# Side-chain changes in a nanobody modelled against a cystatin domain-containing protein

The target, a cystatin domain-containing protein from Diphyllobothriidae: MMCGAAGNARPPSEEEKQLLLSPVSAHLERHLGSPPHPVDIVEVRTQCVAGTNYFLKVTHSDGKVCHVRAFRALPCNGGNVEVVKVVEKSGLGEPLEYF

The starting nanobody, numbered sequentially along the chain rather than by an antibody scheme: QVQLQESGGGLVQPGGSLRLSCAASGDVSSIRLIGWYRQSPGKQRELVATILSNGKTDHVYSVKGRFTISRENAKNAWYLQMNSLKPEDTGVYYCHAFLRNGRSSWGQGTQVTVSS

Predicted starting complex, target first:
């Protein structure tokens, strides 16, 4: 599905959580150097590109918050998820934006 | 499996207060995080506040200082105290439980209307 309007922030679907929790958790563990559990995705925004960018508001490590960008390739290119960037935040206050 | 039921919504004048309740039943020990979300007419559900199983709370900036999420330990119940309500707070408010197994559960929602 090529290019659509930028989505508003919303809760993730069950499918999105199943797709994204494992790669996000693995990346956070490498990034932090320690286990990030519990990890929960509390908001998502999507952007249609040649694939899908996911912008995620994530709680981790018993109350820390970060924003994560992940990319999922189109099915014809394997459909895999790659975490592209993590930005630590001071809490839930800041809205989830594109980056 | 967890079931959630919200209550406490209603019609209130601007500047007024309401307290929403979320009662959980089923495997309530599996709840890792409770979030309150709201849905304004024509929009998607948006996050309002979270409370973790360790009691830590957080709120989005648009409600910080006006809304307070809390838990009553004895009743498997969570609350959203809403003060200084504005017409912009009108919407259906949902309780959402994030479970230890990575799944989640929604309540049915409770209507909040802020109007003179």
């Amino acid at each position: 599905m090529m290019c659509g309007a930028a989505g508003n922030a919303r809760p993730p679907s069950e499918e999105e959580k199943q797709l994204l929790l494992s790669p996000v958790s693995a990346h956070l563990e490498r990034h932090l150097g320690s286990p990030p559990h519990p990890v929960d995705i509390v908001e998502v925004r999507t952007q249609c590109v040649a694939g899908t960018n996911y912008f995620l508001k994530v709680t981790h490590s018993d109350g820390k918050v970060c924003h994560v960008r992940a990319f999922r390739a189109l099915p014809c290119n394997g459909g895999n998820v790659e975490v592209v960037k993590v930005v630590e935040k001071s809490g839930l206050g800041e809205p989830l934006e594109y980056f | 499996q967890v079931q959630l039921q919200e209550s406490g919504g209603g019609l209130v004048q601007p500047g007024g207060s309401l307290r929403l309740s979320c009662a959980a039943s089923g495997d309530v020990s599996s709840i890792r995080l409770i979030g309150w979300y709201r849905q304004s007419p024509g929009k998607q559900r948006e996050l309002v506040a979270t409370i973790l199983s360790n009691g830590k709370t957080d709120h989005v900036y648009s409600v910080k200082g006006r809304f307070t999420i809390s838990r009553e330990n004895a009743k498997n119940a969570w609350y959203l105290q809403m003060n200084s309500l504005k017409p912009e707070d009108t919407g259906v408010y949902y309780c959402h439980a994030f479970l230890r197994n990575g799944r989640s559960s929604w309540g049915q929602g409770t209507q909040v209307t802020v109007s003179s």

All structures and binding outcomes described here came from computation, and none was measured.

## R32L + D58N + N101T

The first candidate, R32L + D58N + N101T, made the modelled interaction much weaker than that of the starting design, and it could not be placed reliably on the target. In the starting design, binder R32 in CDR1 lay against target P38 and formed a salt bridge with target D40. Binder D58 in CDR2 rested on the target loop residues G91 and L92 and hydrogen-bonded to the L92 backbone, while N101 in CDR3 made no consistent contact. Leucine cannot form a salt bridge and asparagine lacks the charge of aspartate, so either loss may have mattered.

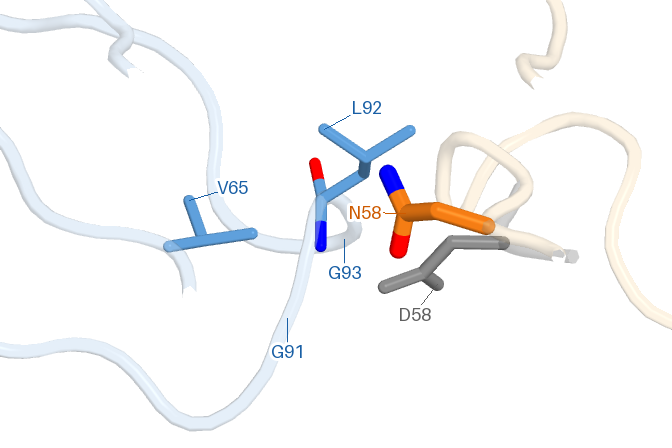
D58N near target V65, G91, L92 and G93, with the variant laid onto the earlier pose, the old side chain in gray, the new one in orange and target residues in blue. The close-ups each come from a single predicted structure, whose polar contacts are dashed; the text goes by what most predictions agree on, which may be fewer bonds.

## R103H

R103H left the modelled interaction essentially unchanged. The arginine, in CDR3, had only grazed E14 and K17 on the target helix, whereas histidine made a hydrogen bond to E14. An exposed hydrogen bond competes with water, which may be why it added so little. The starting design was retained.

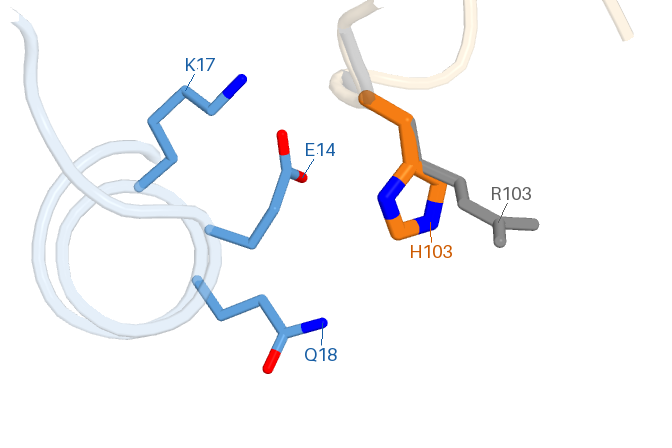
R103H beside target E14, K17 and Q18.

## D58T + S104R

D58T + S104R was computed to be highly unfavorable, and no dependable binding geometry emerged. Binder S104 in CDR3 had hydrogen-bonded to target E14 and K17, with its backbone also bonding to E14. Arginine would bring bulk and a positive charge next to K17, while threonine at 58 might not reproduce the bond to the target L92 backbone. The two effects could not be separated.

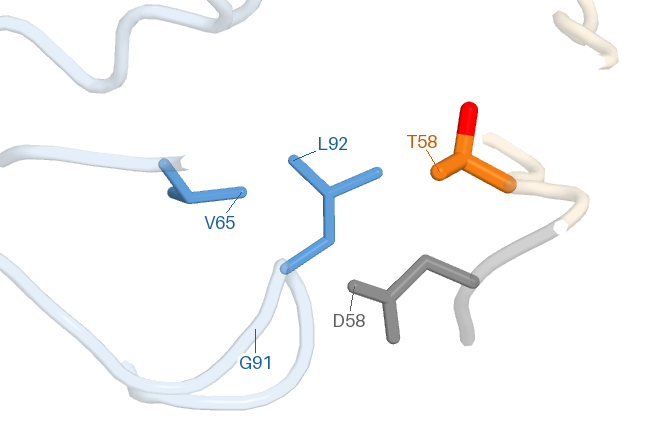
D58T with target V65, G91 and L92.

## R32V + S104A

With R32V + S104A, the modelled interaction again became far weaker and the placement of the nanobody was uncertain. Valine could not pair with target D40, and alanine lacked the hydroxyl that serine had offered to the target helix. Removing polar groups from two separate parts of the interface was a plausible cause.

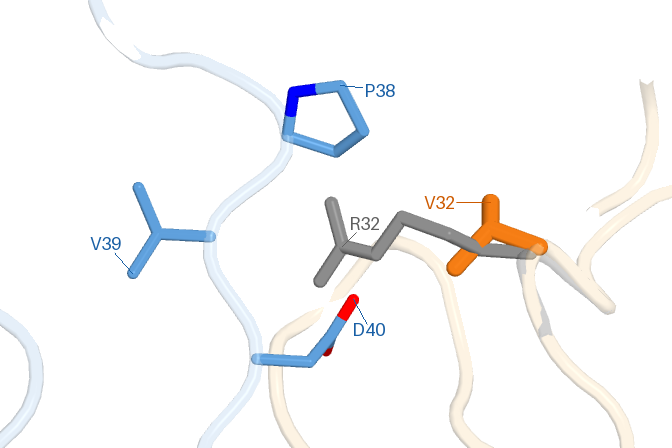
R32V near target P38, V39 and D40, with the variant laid onto the earlier pose.

## T50L + F98M

T50L + F98M strengthened the modelled interaction and became the best design so far. In CDR2, threonine 50 had touched target L92, whereas leucine reached both L92 and V42, spanning a hydrophobic patch between a loop and a strand. In CDR3, methionine 98 kept the phenylalanine's contact with target D40 but exchanged V42 for K17.

Binder L33 also gained contact with target D40, and the backbone of binder G102 bonded to target K17, although binder S104 lost a hydrogen bond to E14. Fuller nonpolar packing at 50 and a more flexible side chain at 98 were both reasonable explanations, but neither change was tested alone.

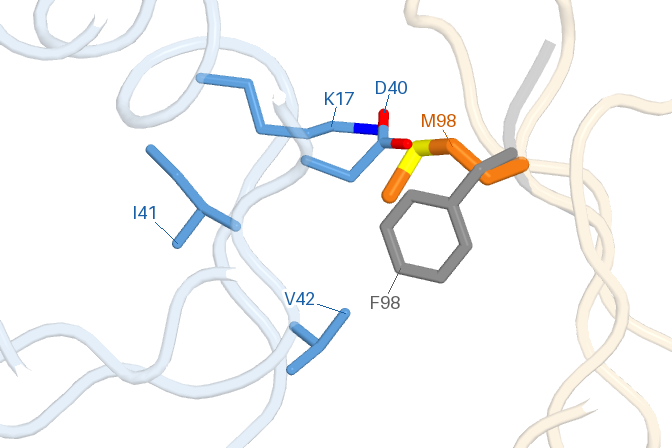
F98M among target K17, D40, I41 and V42.

## L50V + K56V

Relative to this new best design, L50V + K56V was computed to be unfavorable. Valine 50 still met target L92 but fell short of V42. At CDR2 position 56, lysine and valine alike only skimmed target D62 and G63, and binder S104 regained its bond to target E14. The lost reach at 50 was the likelier cause, though an effect of K56V could not be excluded.

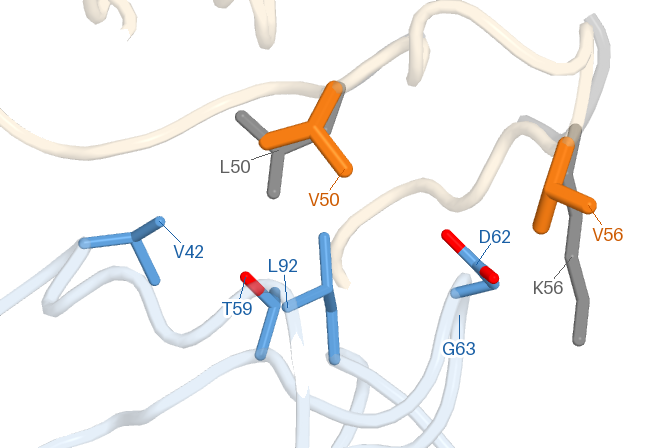
L50V and K56V with target V42, T59, D62, G63 and L92.

## L52F + M98Y + R103S

The modelled interaction held about steady with L52F + M98Y + R103S, and the candidate was not carried forward. Phenylalanine 52 in CDR2 extended the leucine's contact with target D62 to T59 and G63, and binder N54 gained a hydrogen bond to the D62 backbone. Tyrosine 98 lay against target D40 and V42 instead of K17 and D40, while serine 103 remained as peripheral as the arginine.

Binder S104 recovered its bond to target E14, but backbone hydrogen bonds from binder Y61 to target G93 and from binder G102 to target K17 disappeared. Gains and losses may have cancelled.

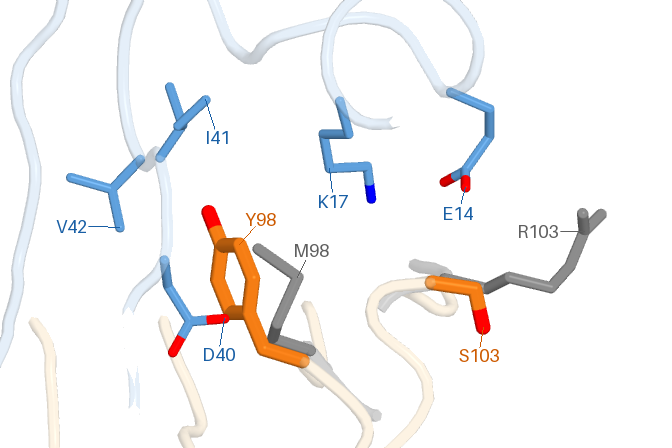
M98Y and R103S with target E14, K17, D40, I41 and V42.

## D58R + R103K

A much weaker modelled interaction followed from D58R + R103K. Arginine 58 still touched target L92 and found the backbone of G63, but it gave up the contact with G91 and the hydrogen bond to the L92 backbone. The nearby backbone bond between binder Y61 and target G93 was lost too. Since lysine 103 was as marginal as its predecessor, the longer, oppositely charged residue at 58 had probably loosened the hold on this target loop.

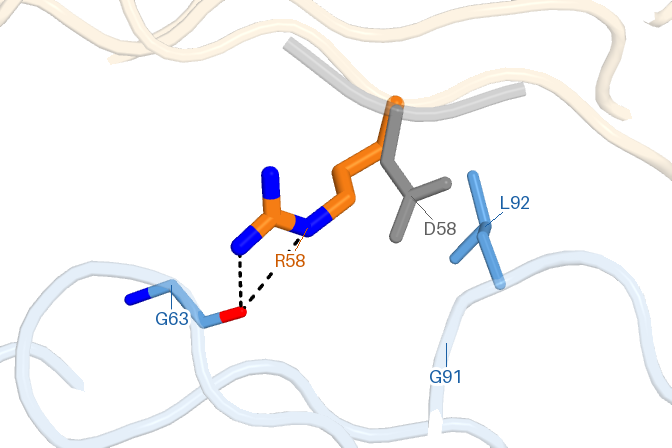
D58R beside target G63, G91 and L92.

## D58E + S104N

D58E + S104N was computed to be very unfavorable, leaving no trustworthy model of the complex. Both changes were chemically mild: glutamate kept the negative charge and asparagine remained polar. Both side chains were longer, however, which suggested that the bonds to target L92, K17 or both depended on exact reach.

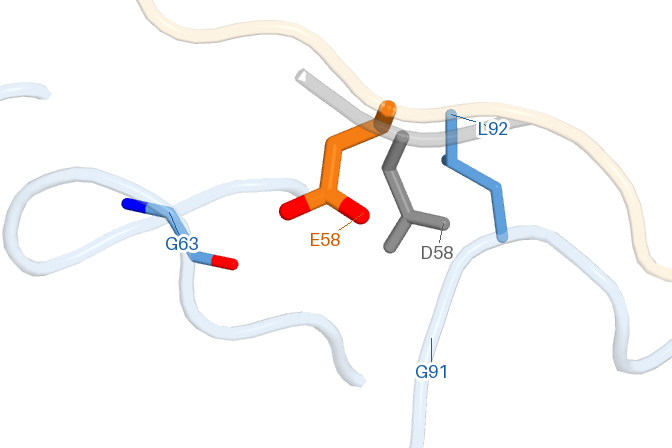
D58E near target G63, G91 and L92.

## R103P + S104D

R103P + S104D weakened the modelled interaction. Proline 103 settled against target E14. Aspartate 104 kept the backbone bond to E14 and replaced the serine's hydrogen bond to target K17 with a salt bridge, but it also stood close to the negative charge of E14. Binder M98 shifted from target K17 to V42, and binder G102 lost its backbone bond to K17. Charge repulsion, or a loop constrained by proline, may have outweighed the new ion pair.

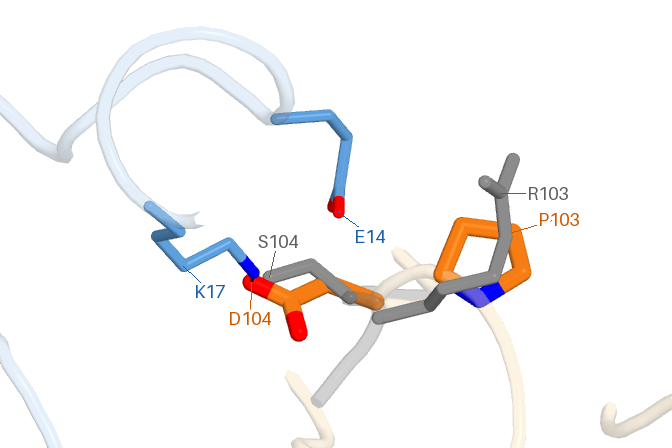
R103P and S104D facing target E14 and K17.

## N54Y

The single change N54Y made the modelled interaction far weaker. The asparagine, in CDR2, had only brushed target D62, whereas tyrosine lay against it and formed a hydrogen bond. At the same time, binder L52 lost contact with D62, and framework residue L47 lost contact with target V42. The large ring appeared to win its local contacts by disturbing the packing elsewhere.

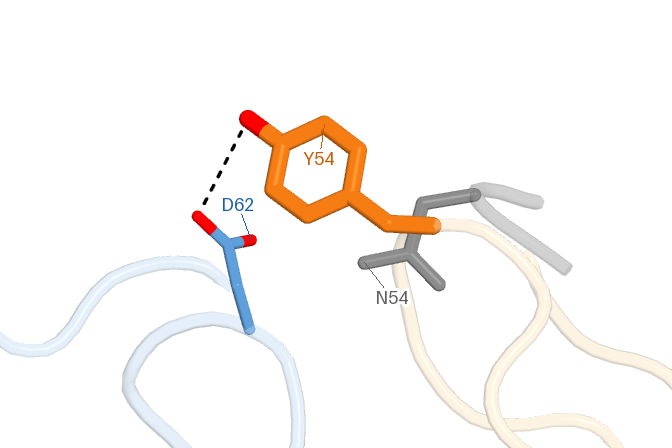
N54Y next to target D62.

## R32K + L33K + L50D

For R32K + L33K + L50D, the computed effect was strongly unfavorable and the binding mode was unresolved. Lysines at CDR1 positions 32 and 33 could in principle complement target D40, which both original residues had contacted. Aspartate 50, however, would put a charge where leucine had met target V42 and L92. Burying a charge against hydrocarbon is costly, making L50D a plausible but unproven cause.

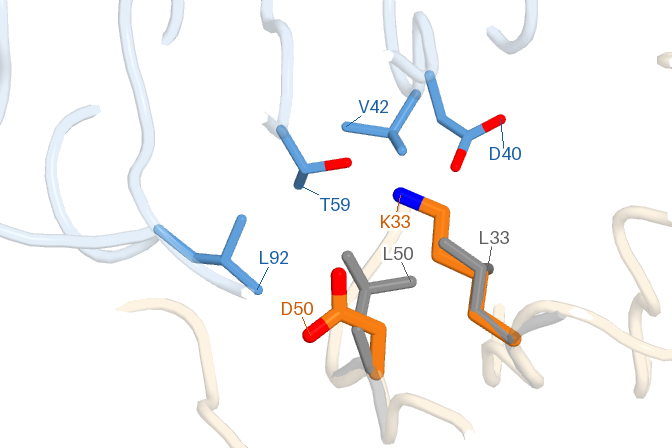
L33K and L50D with target D40, V42, T59 and L92, with the variant laid onto the earlier pose.

## L52F

On its own, L52F produced a stronger modelled interaction, and it joined T50L + F98M in the best design so far. Leucine had reached only target D62, while the broader phenyl ring covered T59, D62 and G63. Binder N54 again bonded to the D62 backbone. Glycine leaves its backbone exposed, so the surface around G63 probably suited a flat ring. The result also implied that M98Y, R103S or both had masked this benefit earlier.

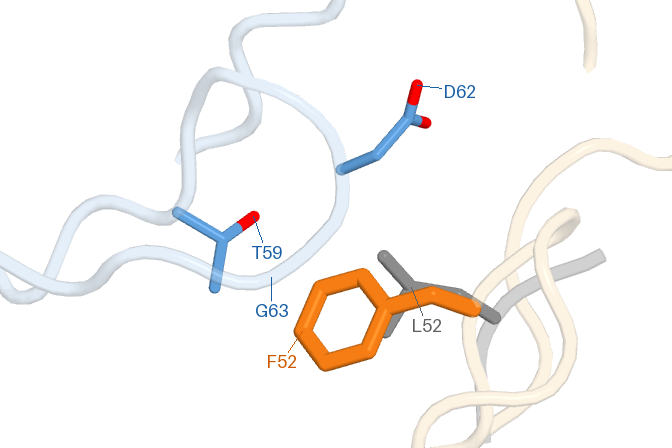
L52F against target T59, D62 and G63.

## G102V

G102V made no appreciable difference to the modelled interaction and was not kept. Valine preserved the backbone bond from this CDR3 position to target K17 and added side-chain contact with K17, Q18 and L21. Binder M98 moved from target K17 to V42, and binder S104 bonded to target E14. There was evidently room for a side chain, but the contacts did not explain why filling it brought no gain.

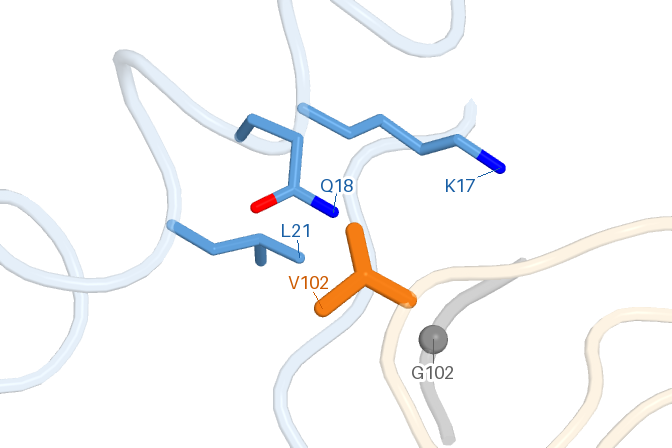
G102V alongside target K17, Q18 and L21.

## S53F + D58M + G102A

The modelled interaction weakened sharply with S53F + D58M + G102A. Phenylalanine 53 in CDR2, like the serine, hardly met target D62. Methionine 58 spread across target G63, V65, G91 and L92 but made no hydrogen bond to the L92 backbone. Alanine 102 lost the backbone bond to target K17, as binder M98 lost its K17 contact, and binder S104 traded its backbone bond to E14 for one through its side chain. Wider nonpolar contact apparently could not compensate for the missing polar anchors.

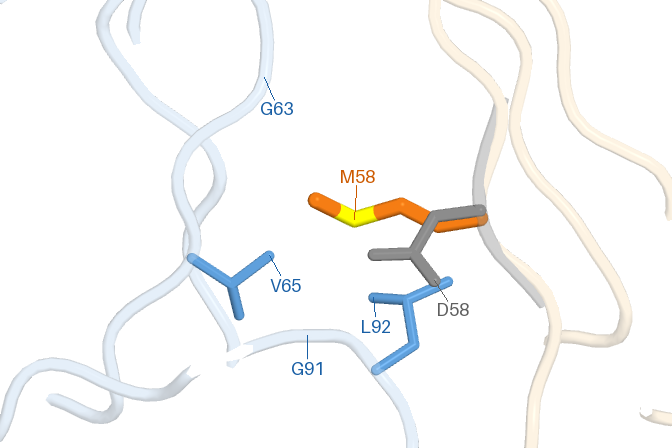
D58M among target G63, V65, G91 and L92.

## G102V + R103H

Together, G102V + R103H were computed to be roughly neutral, as each had been separately, and the best design so far stood. Valine 102 lay against target K17 and kept the backbone bond, but histidine 103 only skirted E14 and K17. Binder M98 again moved to target V42, and binder S104 lost its bond to K17. The hydrogen bond seen earlier with histidine did not recur, suggesting that it was incidental.

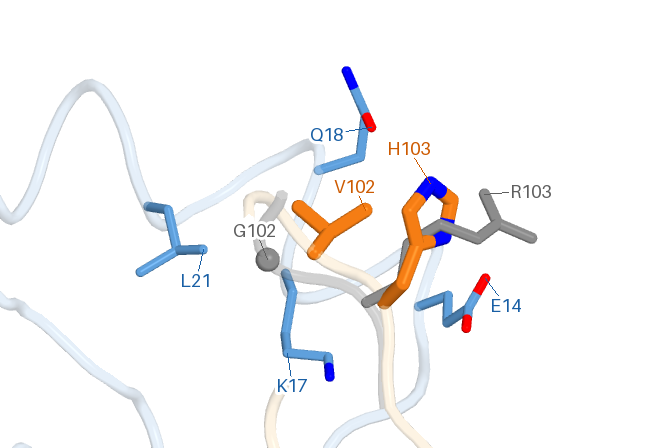
G102V and R103H with target E14, K17, Q18 and L21.

## R32H + L99F + G102F

R32H + L99F + G102F was computed to be favorable and became the best design so far. Histidine 32 replaced the salt bridge to target D40 with a hydrogen bond and fitted against both P38 and D40. Phenylalanine 99 in CDR3 made slight contact with D40, where leucine had made no steady contact. Phenylalanine 102 retained the backbone bond to target K17 and laid its ring on hydrophobic L21.

Binder L33 moved from target D40 to T59, binder N54 closed on target D62, and framework V60 met target L92. Binder M98 and S104 both lost interactions with target K17. No single change could be credited, but the outcome showed that neither the arginine salt bridge nor the S104 bond to K17 was indispensable.

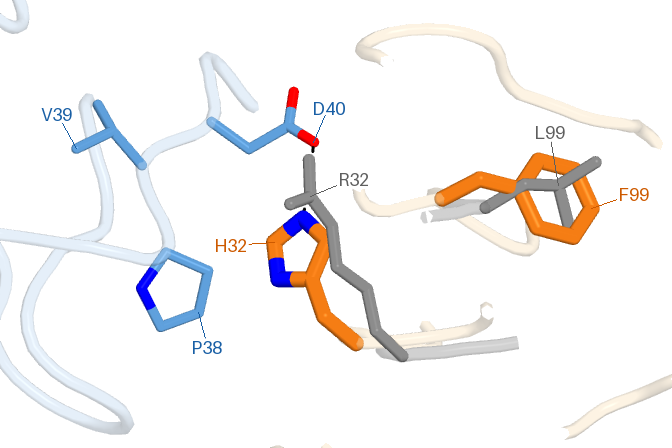
R32H and L99F near target P38, V39 and D40.

## K56Y + R103D + S104G

K56Y + R103D + S104G gave a weaker modelled interaction and was set aside. Tyrosine 56 touched target G63 much as lysine had, and glycine 104 was as marginal as the serine had become. Aspartate 103, however, brought a negative charge close to target E14.

Binder S53 and N54 lost a hydrogen bond and a packing contact, respectively, with target D62. Binder L33 returned from target T59 to D40, and binder L47 gained a backbone bond to target E43. Repulsion from E14 and a looser hold on D62 may both have contributed.

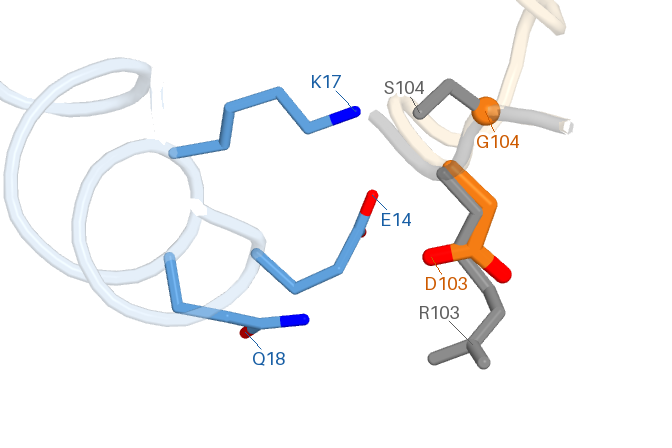
R103D and S104G with target E14, K17 and Q18.

## The resulting design

The best design overall carried R32H + T50L + L52F + F98M + L99F + G102F. Its modelled interaction was much stronger than that of the starting design, and its interface was predicted with confidence.

Its sequence: QVQLQESGGGLVQPGGSLRLSCAASGDVSSIHLIGWYRQSPGKQRELVALIFSNGKTDHVYSVKGRFTISRENAKNAWYLQMNSLKPEDTGVYYCHAMFRNFRSSWGQGTQVTVSS

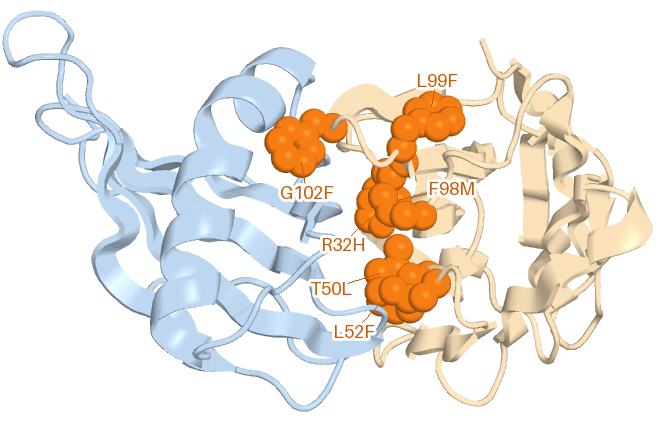
The whole final complex, with the target in pale blue, the binder in pale orange and the side chains that differ from the start as orange spheres.

## What the predictions favored for this target

The predictions favored a hydrophobic center, with binder L47 and a leucine at 50 covering target V42 and L92, methionine 98 against D40 and V42, and an aromatic ring at 52 over T59, D62 and G63. Framework residues, never varied, supplied much of the remaining interface. Binder Y37, R45 and W106 met target P11, Q44 met R10, and Y61 lay along G93 and E94, while Y37 also bonded to the V42 backbone.

Around this center, the preferred side chains were polar and closely fitted: histidine at 32 bonding to target D40, small S53 and N54 at target D62, and aspartate at 58 bonding to the target L92 backbone. Every candidate that replaced D58 had a far weaker modelled interaction, although each carried other changes too. Position 102 accommodated a hydrophobic side chain toward target L21 while its backbone held K17. Serine remained the safest choice at 104, even though its final contacts were slight.

The predictions argued against tyrosine at 54 and, less directly, against a shorter or charged residue at 50, an aliphatic residue at 32, and acidic residues at 103 or 104 beside target E14. Added contacts offered little when they displaced existing packing or backbone hydrogen bonds.